# Fitting a minibinder to a strand and its flanks on a LysM protein

Binding alongside a β-strand poses a double chemical problem. Backbone amides and carbonyls need hydrogen-bond partners in the right register, while the surrounding side chains, some oily and some charged, need complementary neighbors. Here the strand belonged to a LysM peptidoglycan-binding domain-containing protein from Fulvivirga, and its partner was a 93-residue minibinder.

Target sequence, possibly one domain of the protein: MAKLEIKSYKDEKLGTELGSMKLMFNPSTLSLSHSIDYHDEPAPNRSSPEARYKKTEPEILSFEVLFDGSGISQESKETVSEKVETFKELTYYYIGDTHQTPFVNIVWGDINFKGRLKSLDIKHTLFDTEGKVLRSSLSVSFTNTMDLETEAKESDRQSPDLTHVRSVKAGDTLPLLCNEIYGDASMYLKVARINGLTDFRNLQPGTEVTFPPIK

Starting binder: HSKALKFFLRVRKDLKELIEELKNEDSKVDVNLELDPKNGILKLKFDEDGEETTVEQKVENGSEIDVKIKSDNDEIKIKIFKIVRKELRKLRQ

A model of the two together, with the target as the first chain:
Amino acid sequence: MAKLEIKSYKDEKLGTELGSMKLMFNPSTLSLSHSIDYHDEPAPNRSSPEARYKKTEPEILSFEVLFDGSGISQESKETVSEKVETFKELTYYYIGDTHQTPFVNIVWGDINFKGRLKSLDIKHTLFDTEGKVLRSSLSVSFTNTMDLETEAKESDRQSPDLTHVRSVKAGDTLPLLCNEIYGDASMYLKVARINGLTDFRNLQPGTEVTFPPIK
Amino acid sequence: HSKALKFFLRVRKDLKELIEELKNEDSKVDVNLELDPKNGILKLKFDEDGEETTVEQKVENGSEIDVKIKSDNDEIKIKIFKIVRKELRKLRQ
């Protein structure tokens, strides 16, 4: 089973990677929470009555991270303190260039969560005789910052169970569109057949092409 | 990556759609979806204006479609039951 990986980036578009780390242990529990609440913000003048404004809070992903440097289970030269510092470098410290904390991509199997650190609570739970930390538990939560258009595009490309419709633009080719939608350009012949396209090398701009579910 | 992670993500997606429908209503909503992937247990807590609906569902090969659900709100209970049952059936395919 793959290890949970945290990938850190300077920017919301995840273009400039700062680094990554794989967790020593996968979390025993994952929690996702979501809420809709009201904000009462009185308007103190000009007949603007108090109004309740509905606000959907960002989705929050929460889990526990364990770093353990005790005994036989240690396979890394990094100390627990160094691992905690690396985690903080990837998620917590402000980046001088952007004046904000990093954007992260949390990847674990089919889980792909894009967000920023919301909370971090560190407990040091085991020490050696010199006071060196041998075990730390991090309670972490991340807010979802995913671009809705980007998330929808990535979900559609990775979900071939959906039917996609595209309007042809100048320069589009059927193999290119199939690669974008199915991840497999070779599907273009099947798509051409389904759409009744006889001259798919000369797709006219504005033509709508249907990309049905194909497994 | 088991069927449990896949089930968790599918229920997450369906819950987000339900939450979006509720944006147009005058209600406060809190939802928590929790997964224990080792034991294949999904826990869901859905609270609408203090009316709680809870689900605990085990997800494994050969699992029965028998949703354990408790709710103070019959309308929400039905919607959540349909979500959980639908996604369980997809896993058995």

Every structure and outcome below came from a model's prediction, not a laboratory measurement.

In the starting model, the binder's first strand, V29 to L35, paired with target residues L30 to I36. The binder's first helix lay alongside, meeting hydrophobic target residues such as L32 and I111 as well as acidic E59. A script chose the mutations, and each candidate was compared with the parent sequence, the best design up to that point.

## The binder's strand and its flanking loops

Relative to the parent sequence, K6Q, E25L, K28L and N32S together seemed to leave predicted complex formation unaffected. The binder nevertheless adopted another pose, in which none of these positions kept a steady contact. Gone were the salt bridge from loop residue K28 to target D37 and the hydrogen bonds from E25 to target K54 and from N32 to target S31. The new pose may have compensated, but the mutations were not kept.

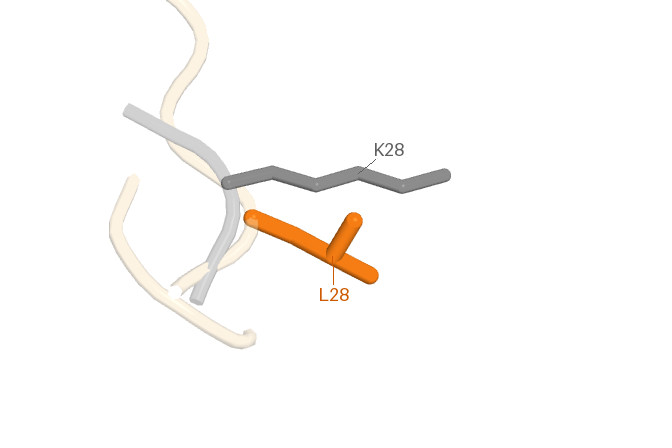
K28L with the old binder overlaid on the new pose and no target residue near enough to draw; close-ups show old side chains in gray, new ones in orange and target residues in blue. Dashes in these pictures mark polar contacts in a single prediction; a bond that most other predictions lack is treated as absent in the text.

The variant carrying H1S and P37A was predicted to be affinity-enhancing. At the binder's N-terminus, serine only grazed target M1, where histidine had rested. Just past the binder's strand, P37 had leaned on target W108, whereas A37 formed a backbone hydrogen bond with target S28. Proline lacks an amide hydrogen, so its replacement plausibly extended the strand pairing, although neither mutation was tested alone. This became the parent sequence.

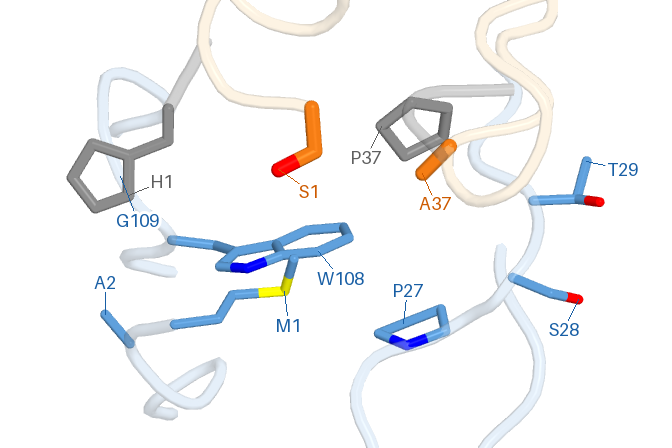
P37A and H1S, with target M1, S28, T29 and W108.

After S27V and V29I, predicted binding remained comparable. Loop residue V27 gained a backbone hydrogen bond with target Y38, and binder D30 bonded to target S35. I29 kept its backbone pairing with target I36 but lost valine's side-chain contact, while binder F8 and K23 drew away from target L30 and T56. Gains and losses may have canceled, and the parent sequence stayed.

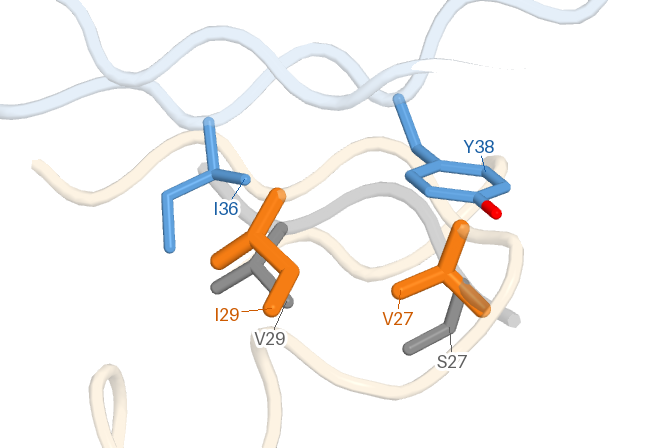
V29I and S27V beside target I36 and Y38.

N24A with L35F seemed to strongly disfavor complex formation in the model. Loop residue N24 had only brushed target K54, while strand residue L35 had paired with target L30. A bulky ring might have disturbed that pairing, but the candidate could not be placed reliably on the target, so the cause remained uncertain. It was discarded.

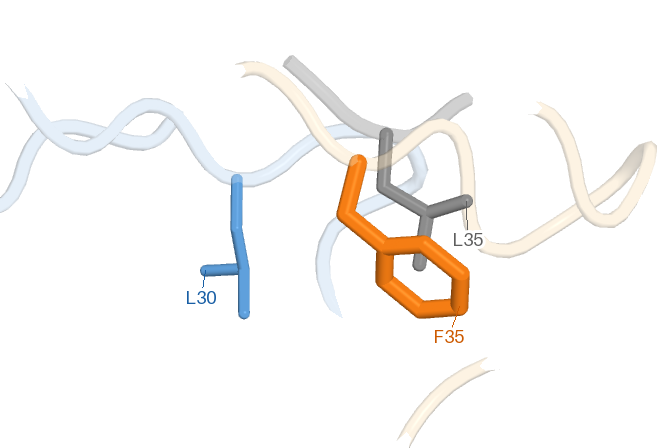
L35F and target L30.

## The helix and the loop that follows it

The L22D and K23E variant was predicted to be strongly affinity-lowering. Both residues, at the end of the binder's helix, had made backbone hydrogen bonds to target K54, and K23 had also rested on target T56. D22 bonded to target Y38 instead, and E23 had no lasting contact. Binder I19 lost target H34, and E25 lost target K54. The added negative charge may have unsettled this whole end, and the pair was dropped.

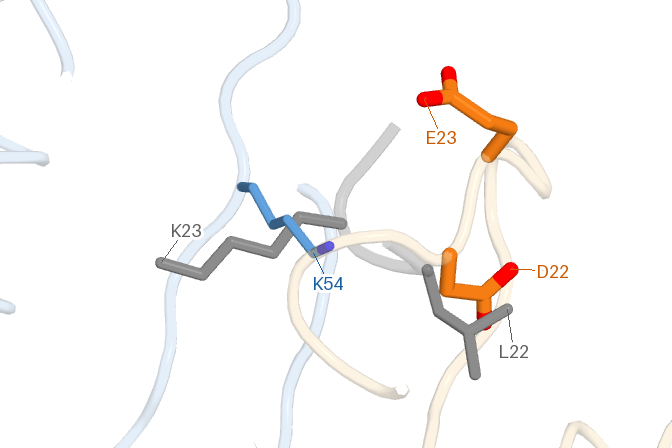
K23E and L22D near target K54, with the old binder overlaid on the new pose.

Predicted binding deteriorated after L5E, I19L, L22V and V29E. The pose changed, and all the mutated positions lost their hold. Binder L5 had covered target W108 and I111, I19 had met H34 and I36, and V29 had lain against I36. Placing carboxylates on such nonpolar surfaces was a likely cost, since burial strips away their water. The parent sequence stood.

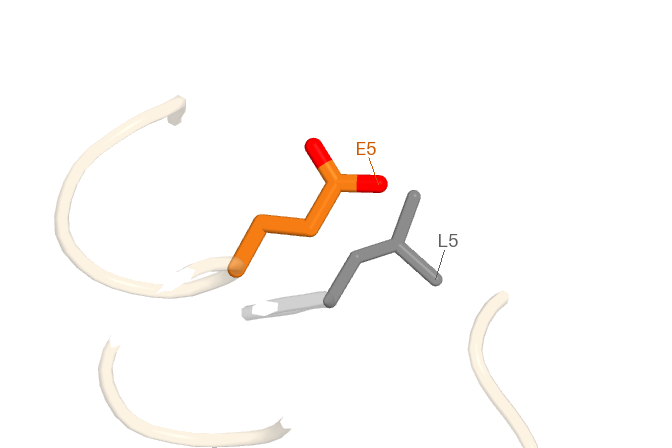
L5E with the old binder overlaid on the new pose and no target residue within drawing range.

Compared with the parent sequence, K6Y, K23A, E25K and L33F appeared to strongly disfavor the modelled complex. Y6 stayed marginal, A23 touched target I36 and K54, and strand residue F33 added side-chain contact with target L32. However, binder positions 22, 23 and 25 lost their backbone bonds to target K54, and V29 slipped off target I36. The added packing apparently could not offset the disruption, and nothing was retained.

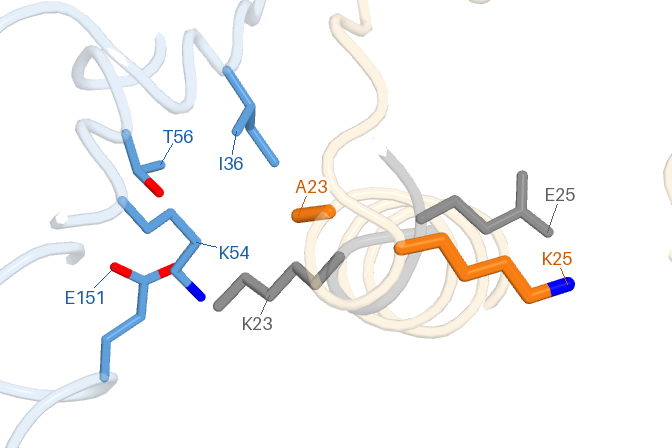
K23A and E25K among target I36, K54, T56 and E151.

The variant with F8W and S27V was computed to be affinity-enhancing. On the binder's helix, F8 had covered target L30 and L32, and the larger tryptophan also reached I111. V27 made a backbone hydrogen bond to target Y38, which serine had only skimmed. Filling more of the hydrophobic patch was the likelier explanation, since S27V had appeared in a neutral candidate, but that comparison included V29I and did not isolate F8W. Both mutations entered the parent sequence.

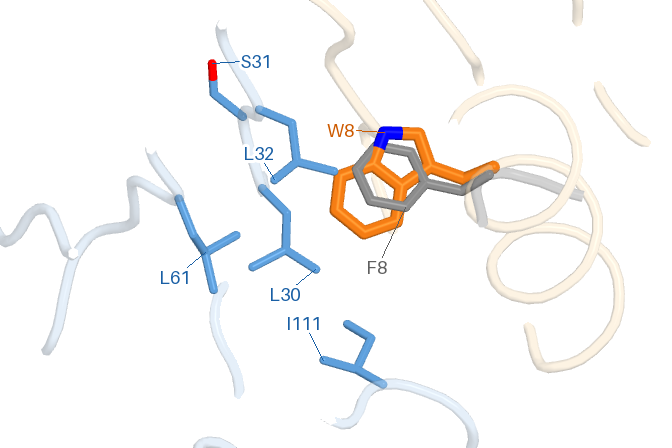
F8W with target L30, L32, L61 and I111.

Following K23E and V29I, predicted binding deteriorated. E23 gained a salt bridge with target K54 and a backbone bond to Y38. Yet binder L22 and E25 lost their bonds to target K54, D26 lost its bond to Y38, and I29 again paired with target I36 without packing against it. The new ion pair seemed to come at the expense of its neighbors, and the candidate was set aside.

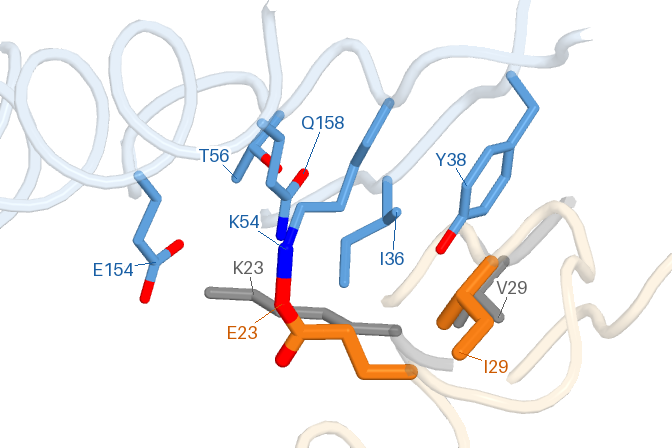
K23E and V29I with target I36, Y38, K54 and T56.

## Where helix and strand share the target surface

R12V with V27A seemed to strongly disfavor predicted complex formation. Midway along the binder's helix, R12 had both lain against target L32 and formed a salt bridge with E59. Valine offered neither the reach nor the charge. The pose shifted, leaving V12 and A27 without stable contacts, and the parent sequence was retained.

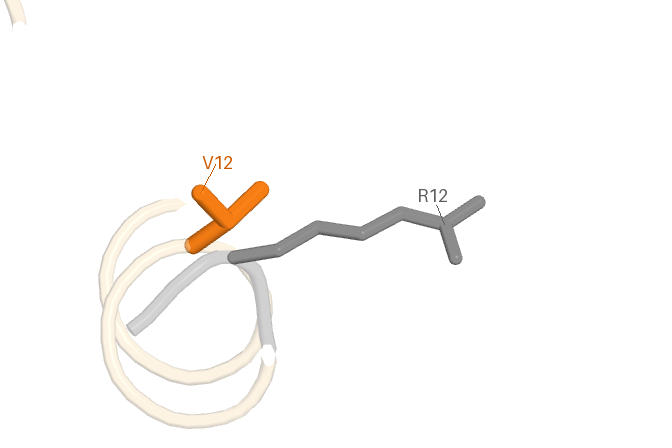
R12V with the old binder overlaid on the new pose; no target residue lies close enough to appear.

The variant combining L5M, I19T, D26Q and E34K was predicted to be strongly affinity-lowering. M5 spread from target I111 across W108, G109 and D110. T19 hydrogen-bonded to target H34 and still touched I36, Q26 lost aspartate's bond to target Y38, and K34 kept the contact with target T29. These modest changes did not explain so large a decline. The candidate was dropped.

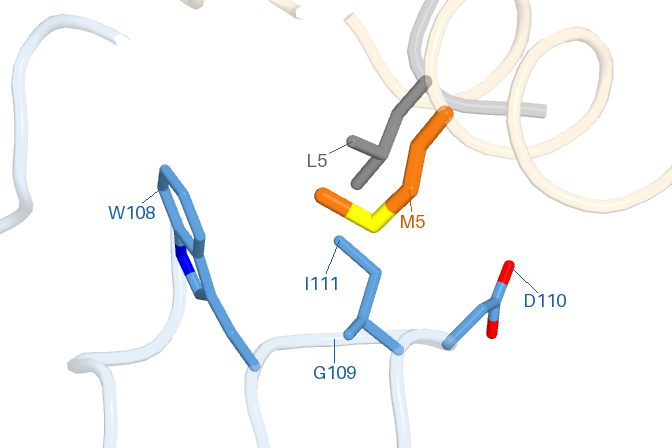
L5M against target W108, G109, D110 and I111, with the old binder overlaid on the new pose.

With L9I, V29D, V31F and A37L, modelled binding deteriorated. In the altered pose, binder position 9 left target D110 and I111, and positions 29, 31 and 37 lost their backbone pairing with target I36, H34 and S28. Aspartate is a poor strand former and may have contributed, but the mutations could not be separated. None was kept.

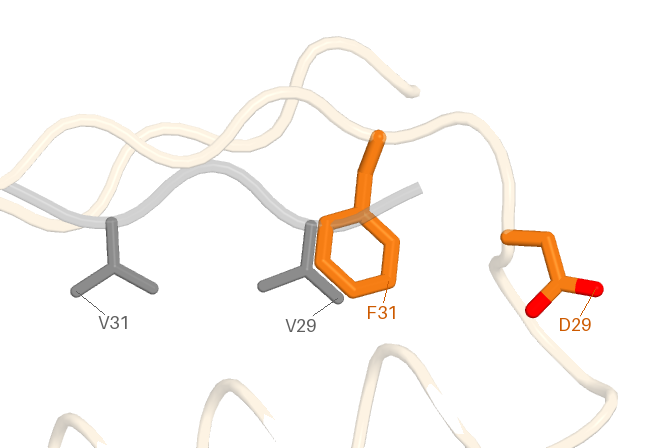
V29D and V31F with the old binder overlaid on the new pose and no target residue in range.

Against the parent sequence, V29W and L33H appeared to leave predicted complex formation unchanged. Both strand positions nonetheless lost their pairing, with target I36 and L32 respectively, as the binder settled elsewhere. The tie therefore did not show that the original interface tolerated these rings, and the parent sequence stayed.

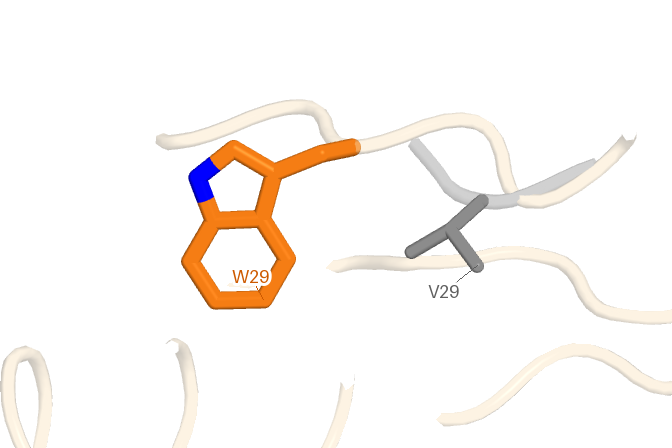
V29W with the old binder overlaid on the new pose, too far from the target for any of its residues to be drawn.

The R12A and K23D variant was computed to be affinity-lowering. The pose changed, with A12 no longer reaching target L32 or E59, and D23 leaving target K54 and T56. Shortening R12 had again accompanied a decline, as had an acid at binder position 23, so either could have contributed. The pair was discarded.

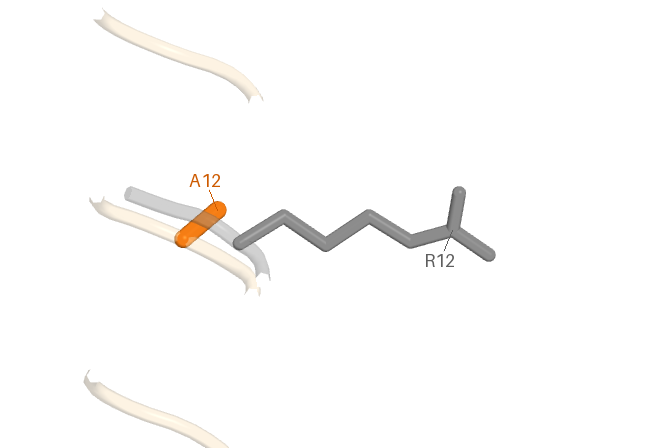
R12A with the old binder overlaid on the new pose and no nearby target residue to show.

After L5I, K16R, D30N and K38E, predicted binding improved. On the binder's helix, I5 touched target W108 as well as I111. R16 preserved lysine's salt bridges with target E59 and D147 and also lay against H34, a contact that suits arginine's flat guanidinium group. N30 and E38 stayed peripheral, while binder L22 and K23 gave up their bonds to target K54. The extra helix packing plausibly outweighed that loss, though no single mutation could be credited. This became the parent sequence.

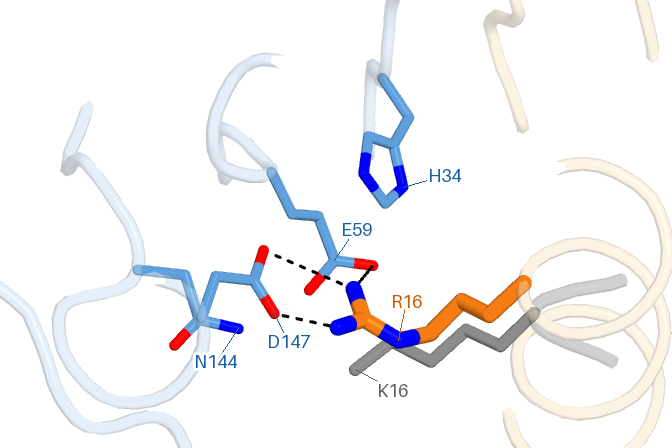
K16R among target H34, E59, N144 and D147.

## The edge near target S35 and I36

L22K with N30H seemed to leave predicted complex formation unaffected. Binder K22 restored a backbone bond to target K54, and K23 returned to T56. H30 rested on target S35, which asparagine had only brushed. These peripheral contacts apparently added little, and the parent sequence remained.

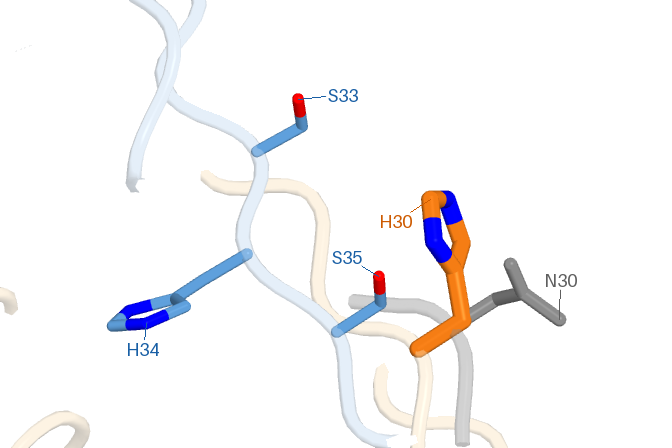
N30H beside target S33, H34 and S35.

The V29L and N30L variant was predicted to be affinity-lowering. Like isoleucine before it, L29 kept the backbone pairing with target I36 but lost the side-chain contact, while L30 remained marginal. Binder R16 gained packing on target E59 and L22 bonded to K54, but I5 left target W108. The lost hydrophobic contacts may have mattered more, and the mutations were not kept.

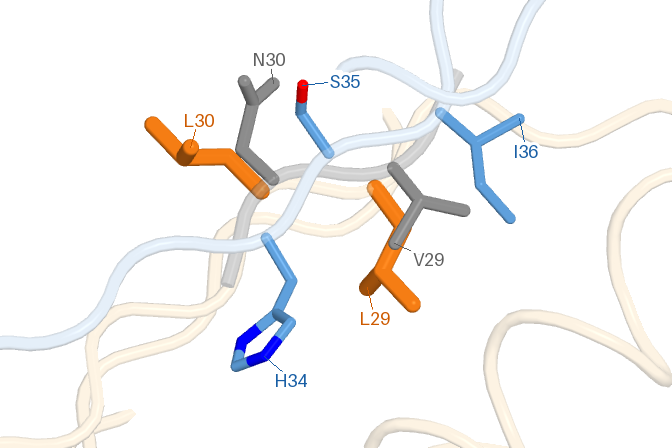
V29L and N30L with target H34, S35 and I36.

## The assembled interface

The best design carried H1S, L5I, F8W, K16R, S27V, D30N, P37A and K38E. Its predicted binding was far better than that of the starting binder, and its interface was modelled with confidence.

Final binder: SSKAIKFWLRVRKDLRELIEELKNEDVKVNVNLELDAENGILKLKFDEDGEETTVEQKVENGSEIDVKIKSDNDEIKIKIFKIVRKELRKLRQ

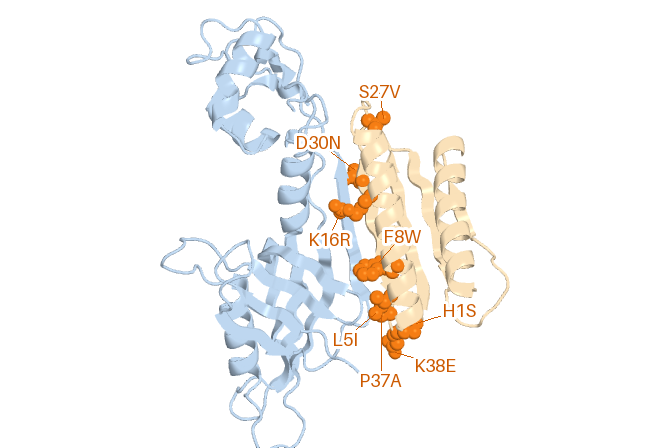
The final complex, with the target in pale blue, the binder in pale orange and the mutated side chains as orange spheres.

The predictions favored a binder strand paired through positions 29, 31, 33 and 35 with target I36, H34, L32 and L30, extended by alanine rather than proline at 37 to meet target S28. Valine suited position 29, where isoleucine and leucine lost side-chain contact with target I36.

On the binder's helix, they favored hydrophobic I5, W8 and L9 over the patch formed by target L30, L32, W108 and I111, with I19 against target H34 and I36. Long, positive side chains fitted between these groups, with R12 reaching target E59 and R16 reaching both E59 and D147.

Candidates fared worse in the predictions when they shortened R12 or placed acids at binder positions 5, 23 or 29, although always alongside other mutations. Extra contacts at the rim were no guarantee of progress. The favored design combined continuous strand pairing, a well-covered hydrophobic patch and arginines facing the target's acids.